# Editing a minibinder against a bacterial lyase

The target is a bacterial lyase, or possibly one domain of it.

Target sequence: MRIESDSLGTKAVDDAAYYGIHTERARENFPVTSRPVDGRLVRNLILVKEACANANAETGRLAADKHRMIVGACEAILDDFDRFASELRTPAIQGGAGTSTNMNANEVIANLAAEMAGAKKGTYELIHPNDDVNMAQSTNDVYPTAGHMALVEYTTDLLDQLEKTRRLHPHFLNWLMNTASP

Starting binder: SDLEKFKDFLENFREGLSDSSDINKVTKEQIKSSLEFIDKAEKKDDDDIDELLDKFAEDQKKYNKKAKKLLSS

Structure prediction before any mutation:
């Protein structure tokens, strides 16, 4: 266990965790049986975070070394998303327009970036989840954007599957709806 | 299943969207259209399945085009 702090106090967080104090608090506020946020949404949120870091570097807001660390962490998460899926687990149903999901992603990126640079997780001195990862962002913009990207991916994949299968089996939709389970 | 995952995503994502922006409003309309498709498909109305698929494809392409325009501005 490591101790993290913020303006609300201190909290113990698993030493192995890439999520931090805000995610730990959010997990305590929701039922244990709550389903996690959709993996496609979260993966697209990492893409949005990378794009924001690129834009902030281009405008001169984000220092070049911080930009490199944030992008490197985002790419590492995207390259091995299944490894980080358990770290990016906030409840799918939440108040505050995805604020917990946004902060969860910010913390995982900041801590992974720090670890990749040889620093300890949870200090946030090299990369801060709010000041650096969330720079110039609103949850009301990044969460809906990531969600809509996931929606487009879902509809694109579904339409591609239906197109291929309708050609091969004219009544496939009935078959798919009847047999669509593990 | 893929359709169950899609339905779960739609319902949960809708709960997190405000009405504060044009993109969120388009997104909510797209979610509603997608949920209606899933509901009709689950009722197994054999006579209209090809028409149901064509309508769904047309609607999603329209919504995706609207969203892409709004997000690129």
């Amino acid at each position: 266990m490591r101790i993290e702090s913020d303006s609300l106090g201190t909290k113990a967080v698993d030493d192995a965790a890439y999520y931090g104090i805000h995610t730990e608090r959010a997990r305590e506020n929701f039922p244990v049986t709550s389903r996690p946020v959709d993996g496609r949404l979260v993966r697209n949120l990492i893409l949005v975070k990378e794009a924001c870091a690129n834009a902030n570097a281009e405008t001169g807001r984000l220092a070049a070394d911080k930009h490199r660390m944030i992008v490197g962490a985002c790419e590492a998460i995207l390259d091995d998303f299944d490894r980080f899926a358990s770290e990016l687990r906030t409840p799918a149903i939440q108040g505050g327009a995805g604020t917990s999901t946004n902060m969860n992603a910010n913390e995982v990126i900041a801590n992974l970036a720090a670890e990749m640079a040889g620093a300890k997780k949870g200090t946030y001195e090299l990369i801060h989840p709010n000041d650096d990862v969330n720079m110039a962002q609103s949850t009301n913009d990044v969460y809906p954007t990531a969600g809509h990207m996931a929606l487009v991916e879902y509809t694109t994949d579904l339409l591609d599957q239906l197109e291929k299968t309708r050609r091969l089996h004219p009544h496939f939709l009935n078959w798919l709806m009847n047999t669509a389970s593990p | 299943s893929d359709l169950e995952k899609f339905k779960d995503f739609l319902e949960n994502f809708r709960e997190g969207l405000s009405d504060s922006s044009d993109i969120n409003k388009v997104t909510k309309e797209q979610i509603k259209s997608s949920l209606e498709f899933i509901d009709k498909a689950e009722k197994k109305d054999d006579d209209d399945i090809d028409e149901l698929l064509d309508k769904f494809a047309e609607d999603q392409k329209k919504y995706n085009k609207k969203a892409k325009k709004l997000l690129s501005s």

The structures and binding effects described here may be plausible, but all are computed predictions rather than measurements.

## 1. Candidate K5E/T27G

For K5E/T27G, predicted affinity goes up. In the binder's second helix, T27 lies against the target's H148 and hydrogen-bonds to it, while glycine only grazes H148 and L151. Position 5, in the first helix, stays marginal despite its reversed charge. Elsewhere, the binder's D50 gains a salt bridge to the target's R166, but the contacts don't clearly explain the improvement. Both edits enter the baseline, the best design so far.

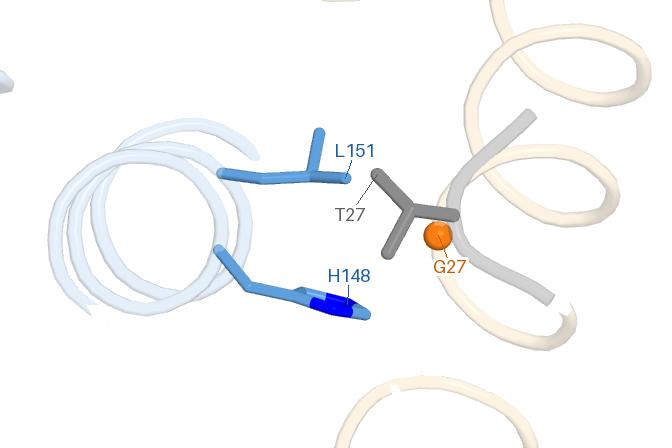
T27G beside the target's H148 and L151, with the old side chain in gray, the new in orange and target residues in blue. Dashes in these pictures mark polar contacts in a single prediction; some don't hold up in repeat predictions, and the text doesn't count them.

## 2. Candidate F9L/K68Q

In the model, F9L/K68Q appears to compromise binding severely. The binder's F9, in the first helix, rests among the target's D38, L41, A150, L151 and Y154. Leucine keeps most of these neighbors but loses L41, so it may be too small for this largely hydrophobic site. In the third helix, Q68 touches the target's V152 just as lysine does. F9L is the likelier cause, though it isn't tested alone, and the baseline stays.

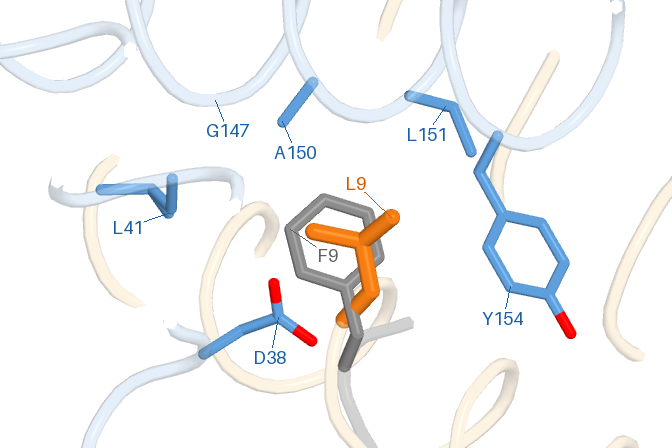
F9L among the target's D38, L41, G147, A150, L151 and Y154.

## 3. Candidate L17F/I23V

The L17F/I23V variant's predicted grip is looser than the baseline's. In the binder's loop, phenylalanine at 17 keeps leucine's contact with the target's P144 and adds H148. Meanwhile, the shorter valine at 23, in the second helix, all but lets go of H148, and the binder's F13 loses it too. The new ring may not make up for disturbed packing around this histidine. Neither edit is kept.

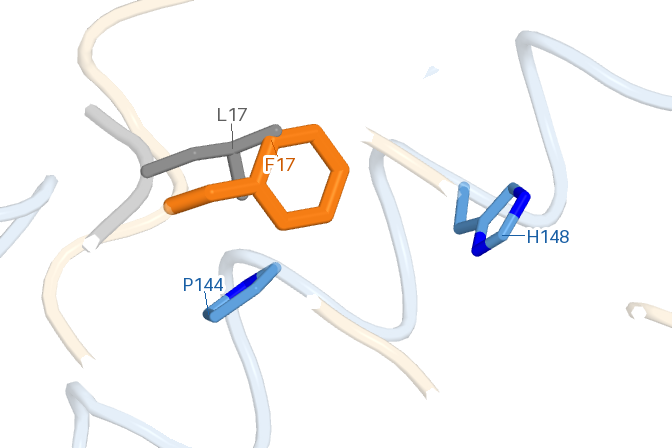
L17F next to the target's P144 and H148.

## 4. Candidate F6Y/F56S

With F6Y/F56S, the modelled interaction suffers. F56, in the binder's third helix, covers the target's L158, L159 and L162, whereas serine makes no lasting contact. Tyrosine at 6, in the first helix, holds the target's Y154 and L158 but gives up L151 and T155. Stripping a large hydrophobic group from a leucine patch is plausibly costly, though either edit could contribute. The baseline stands.

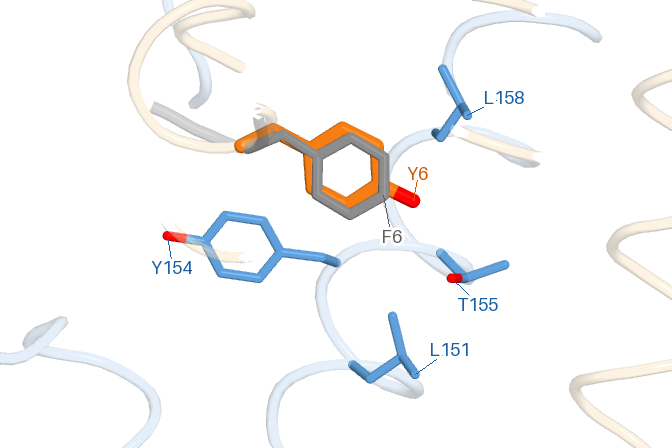
F6Y with the target's L151, Y154, T155 and L158.

## 5. Candidate N12Q/A57I

What N12Q/A57I does to predicted binding is improve it. In the binder's first helix, N12 touches the target's A92; the longer glutamine also reaches V37 and hydrogen-bonds to the backbone of D38. In the third helix, A57 hardly meets the target's L159, while isoleucine settles against both L159 and L162. Each edit seems to add reach with suitable chemistry, and their shares can't be separated. Both join the baseline.

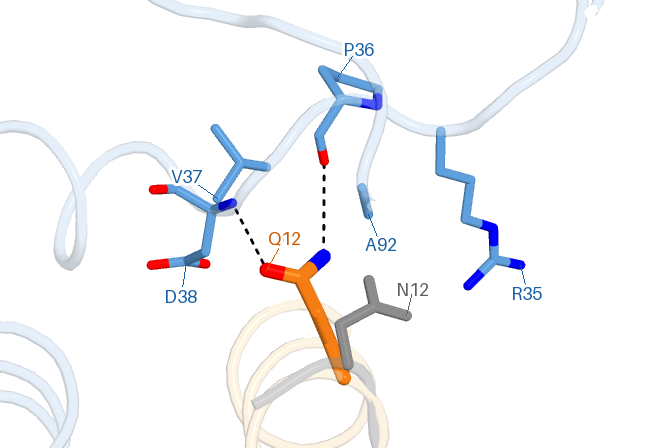
N12Q near the target's R35, P36, V37, D38 and A92.

## 6. Candidate I23T/E42K

For I23T/E42K, computed affinity goes down. Threonine, smaller and more polar than the binder's I23, scarcely touches the target's H148, and the binder's L17 and N24 also lose their hold on that histidine. Position 42, in the second helix, only brushes the target's M177 with either charge. The echo of I23V suggests that isoleucine's bulk matters here, although both edits came with partners. The baseline is unchanged.

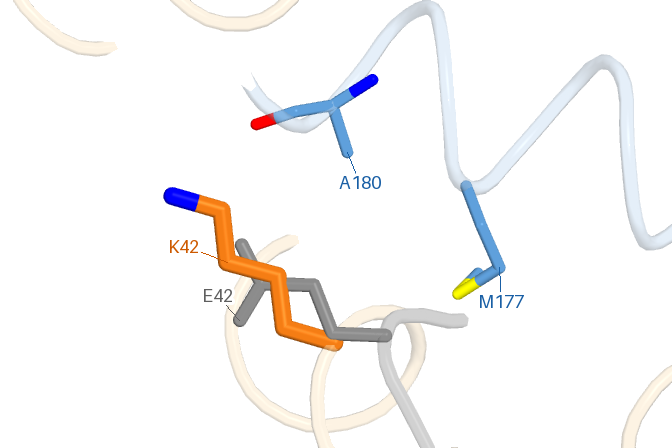
E42K near the target's M177 and A180.

## 7. Candidate F6Y/Q60S

F6Y/Q60S appears to be neutral in the prediction. This time the binder's Y6 keeps phenylalanine's contacts, adds the target's L151 and hydrogen-bonds to T155. Serine at 60, in the third helix, still touches the target's L159, but the binder's N64 loses its own hydrogen bond to T155, so the changes may cancel. Tyrosine looks tolerable, which points toward F56S as the problem in candidate 4. Neither edit is adopted.

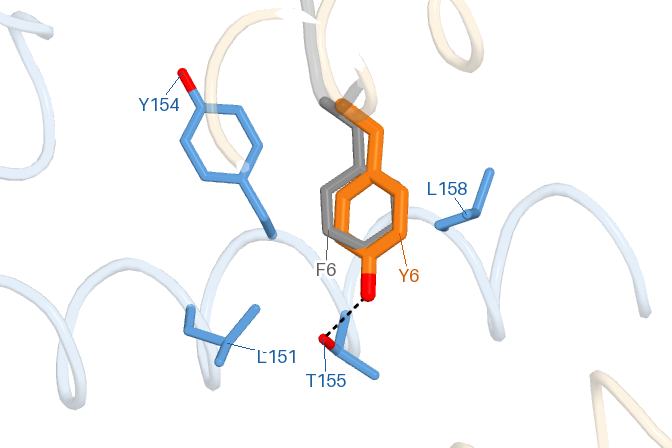
F6Y alongside the target's L151, Y154, T155 and L158.

## 8. Candidate I31L/I57F

The I31L/I57F variant is expected to grip more loosely than the baseline. Position 31, in the binder's second helix, skims the target's L151 either way. Phenylalanine at 57 keeps the target's L159 and L162 and extends to E163, but the binder's L53 loses L162, and its L17 and I23 lose H148. The ring may crowd its neighbors, or I31L may alter the binder's own packing. Both are dropped.

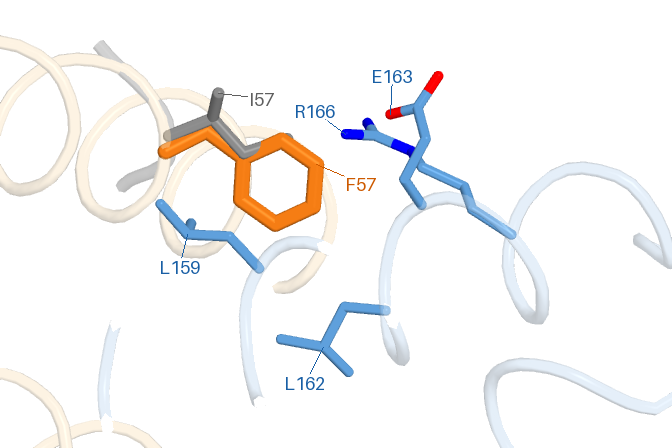
I57F with the target's L159, L162, E163 and R166.

## 9. Candidate F56W/Q60L

What F56W/Q60L does to modelled binding is essentially nothing. The binder's W56 retains the target's L158 and L162 but not L159, while its L60 keeps L159 and adds T155. The binder's L53 and I57 each give up a target leucine, so the hydrophobic contact seems redistributed rather than improved. Set beside F56S, this suggests that position 56 needs bulk but can take another aromatic. The baseline holds.

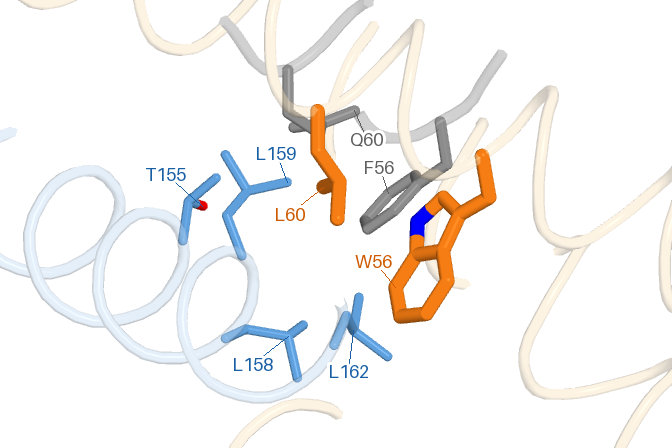
F56W/Q60L against the target's T155, L158, L159 and L162.

## 10. Candidate F9V/L17V

For F9V/L17V, predicted affinity drops sharply. Valine at the binder's position 9 keeps only the target's Y154, abandoning D38, L41, A150 and L151. Valine at 17 leaves the target's H148 and merely grazes P144, and the binder's F13 loses both. Neither edit is isolated, but a large loss again accompanies shrinking F9, suggesting that its site needs the full ring. Neither is carried forward.

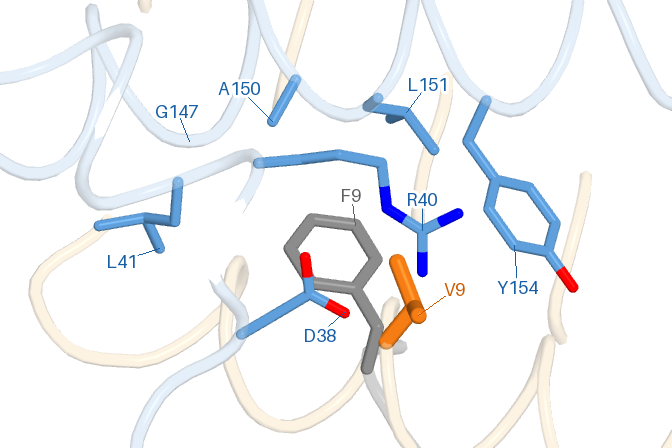
F9V amid the target's D38, R40, L41, G147, A150, L151 and Y154.

## 11. Candidate D2L/A41V

By the calculation, D2L/A41V appears to be neutral. Near the binder's N-terminus, D2 touches the target's A180; leucine instead lies along Y154, D157, L158 and Q161, with a backbone hydrogen bond to A180. In the second helix, A41 only brushes the target's L173, while valine meets L176 and M177. The contacts don't explain why this extra hydrophobic packing brings no gain. The baseline remains.

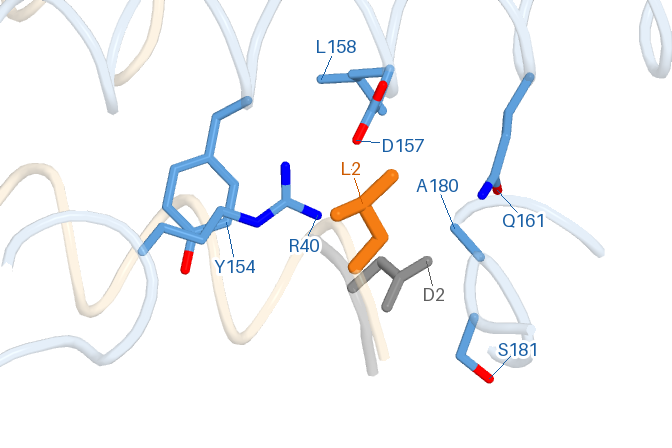
D2L with the target's R40, Y154, D157, L158, Q161, A180 and S181.

## 12. Candidate D2Y/D46E

The D2Y/D46E variant's modelled grip is no tighter or looser than before. The binder's Y2 spreads over the target's Y154, D157, L158, S181 and P182 and hydrogen-bonds to the Y154 backbone. In the third helix, E46 loses the backbone hydrogen bond that D46 makes with the target's H169. These changes may offset each other, or both sites may matter little. Neither edit is retained.

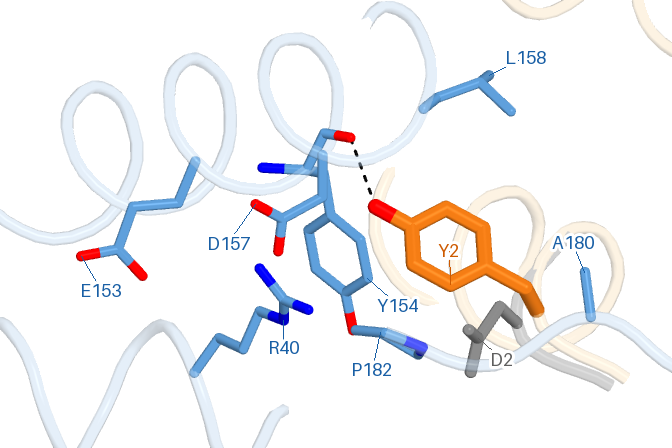
D2Y near the target's R40, E153, Y154, D157, L158, A180 and P182.

## 13. Candidate I49L/Q60S

With I49L/Q60S, the predicted interaction is essentially unaffected. In the binder's third helix, leucine at 49 meets the target's L173 just as isoleucine does, as befits a swap between similar hydrophobic residues. S60 again preserves contact with the target's L159, while the binder's N64 trades its hydrogen bond to T155 for one to the V152 backbone. Both positions look tolerant, and the baseline stays.

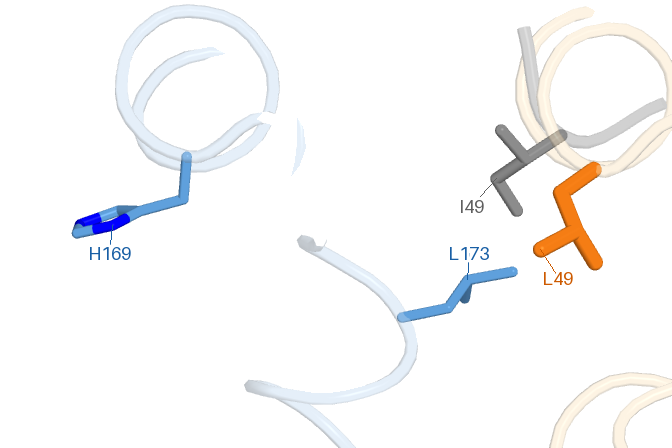
I49L beside the target's H169 and L173.

## 14. Candidate D2R/Q30N

What D2R/Q30N does to computed binding is next to nothing. The binder's R2 moves onto the target's W175 and L176, hydrogen-bonding to their backbones. In the second helix, shortening Q30 to asparagine removes its hydrogen bond to the target's T155 and most of its contact with L151. With such different side chains tolerated, position 2 probably has little influence, though compensation remains possible. Neither edit is kept.

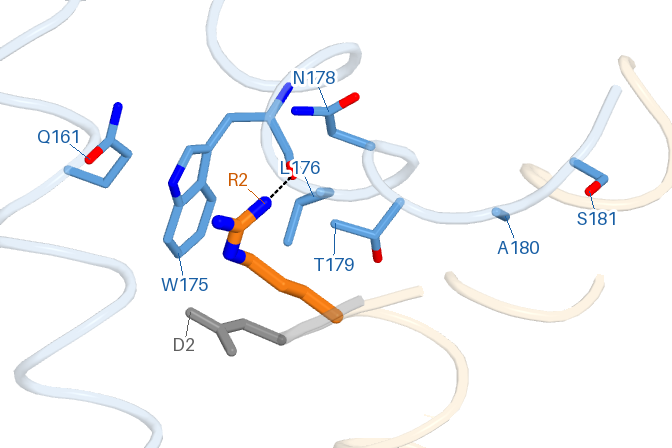
D2R among the target's Q161, W175, L176, N178, T179, A180 and S181.

## 15. Candidate L53E/L71S

For L53E/L71S, expected affinity falls steeply. Both edits make leucines in the binder's third helix polar. E53 keeps the target's L162 and forms a salt bridge with R166, but loses F172. L71 sits against the target's T145, H148 and M149, whereas serine has no stable contact. The salt bridge apparently can't repay the lost hydrophobic packing, though which edit costs more is unclear. The baseline stands.

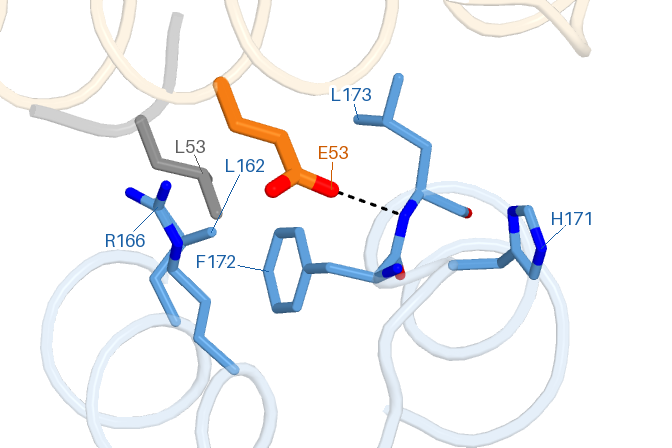
L53E with the target's L162, R166, H171, F172 and L173.

## 16. Candidate S1N/L71H

In the model, S1N/L71H appears to compromise binding badly. The binder's S1 only skims the target, and asparagine loses even that. Histidine at 71 keeps the target's H148 and M149 but loses T145. The binder also shifts its position, with its L17, I23 and N24 all leaving H148. Large losses accompany both polar replacements of L71, suggesting that it is a hydrophobic anchor. Neither edit is adopted.

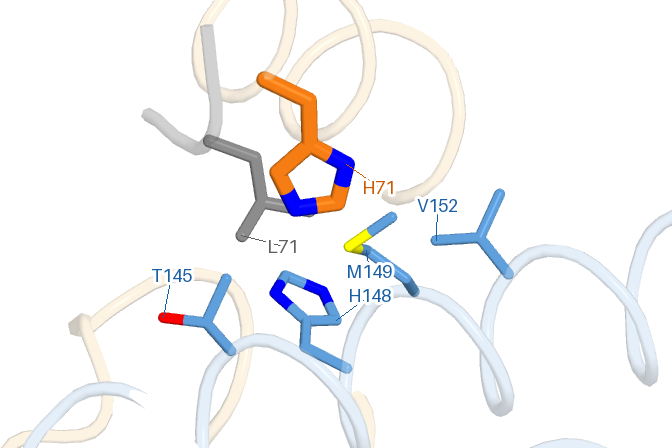
L71H next to the target's T145, H148, M149 and V152.

## The overall best design

The best design is candidate 5, carrying K5E/N12Q/T27G/A57I. It is predicted to bind far better than the starting binder, with a confidently modelled interface.

Final binder: SDLEEFKDFLEQFREGLSDSSDINKVGKEQIKSSLEFIDKAEKKDDDDIDELLDKFIEDQKKYNKKAKKLLSS

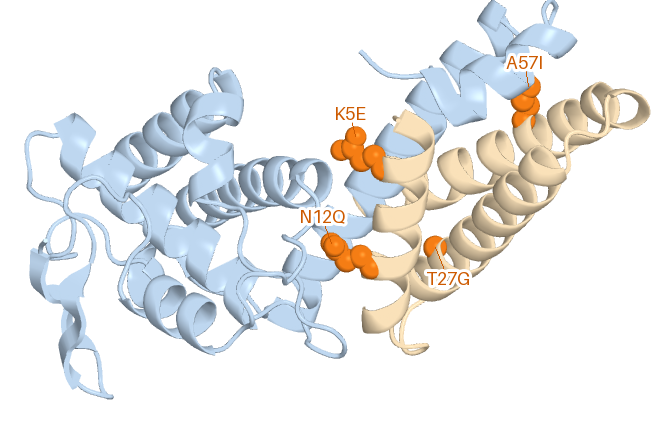
The final complex, with the target in pale blue, the binder in pale orange and side chains that differ from the start as orange spheres.

## What this target wants

Because edits came in pairs, these preferences are inferences. The predictions favor hydrophobic anchors: the binder's F9 beside the target's L41, A150, L151 and Y154, and its L71 against T145, H148 and M149. Around the target's L158, L159 and L162, they favor an aromatic at binder position 56, flanked by L53 and I57. The binder's F13, L17 and I23 supply nonpolar packing around the target's H148.

Polar contacts complement this core. The binder's Q12 reaches the target's D38 backbone, and its D8, D54 and K61 pair with the target's R35, R166 and E163, respectively, though these salt bridges go untested.

The predictions argue against shrinking the binder's F9, I23 or F56, making L53 or L71 polar, and perhaps enlarging L17 or I57. Binder positions 2, 49 and 60 seem tolerant, as does tyrosine at 6, but extra contacts at these sites bring no predicted gain.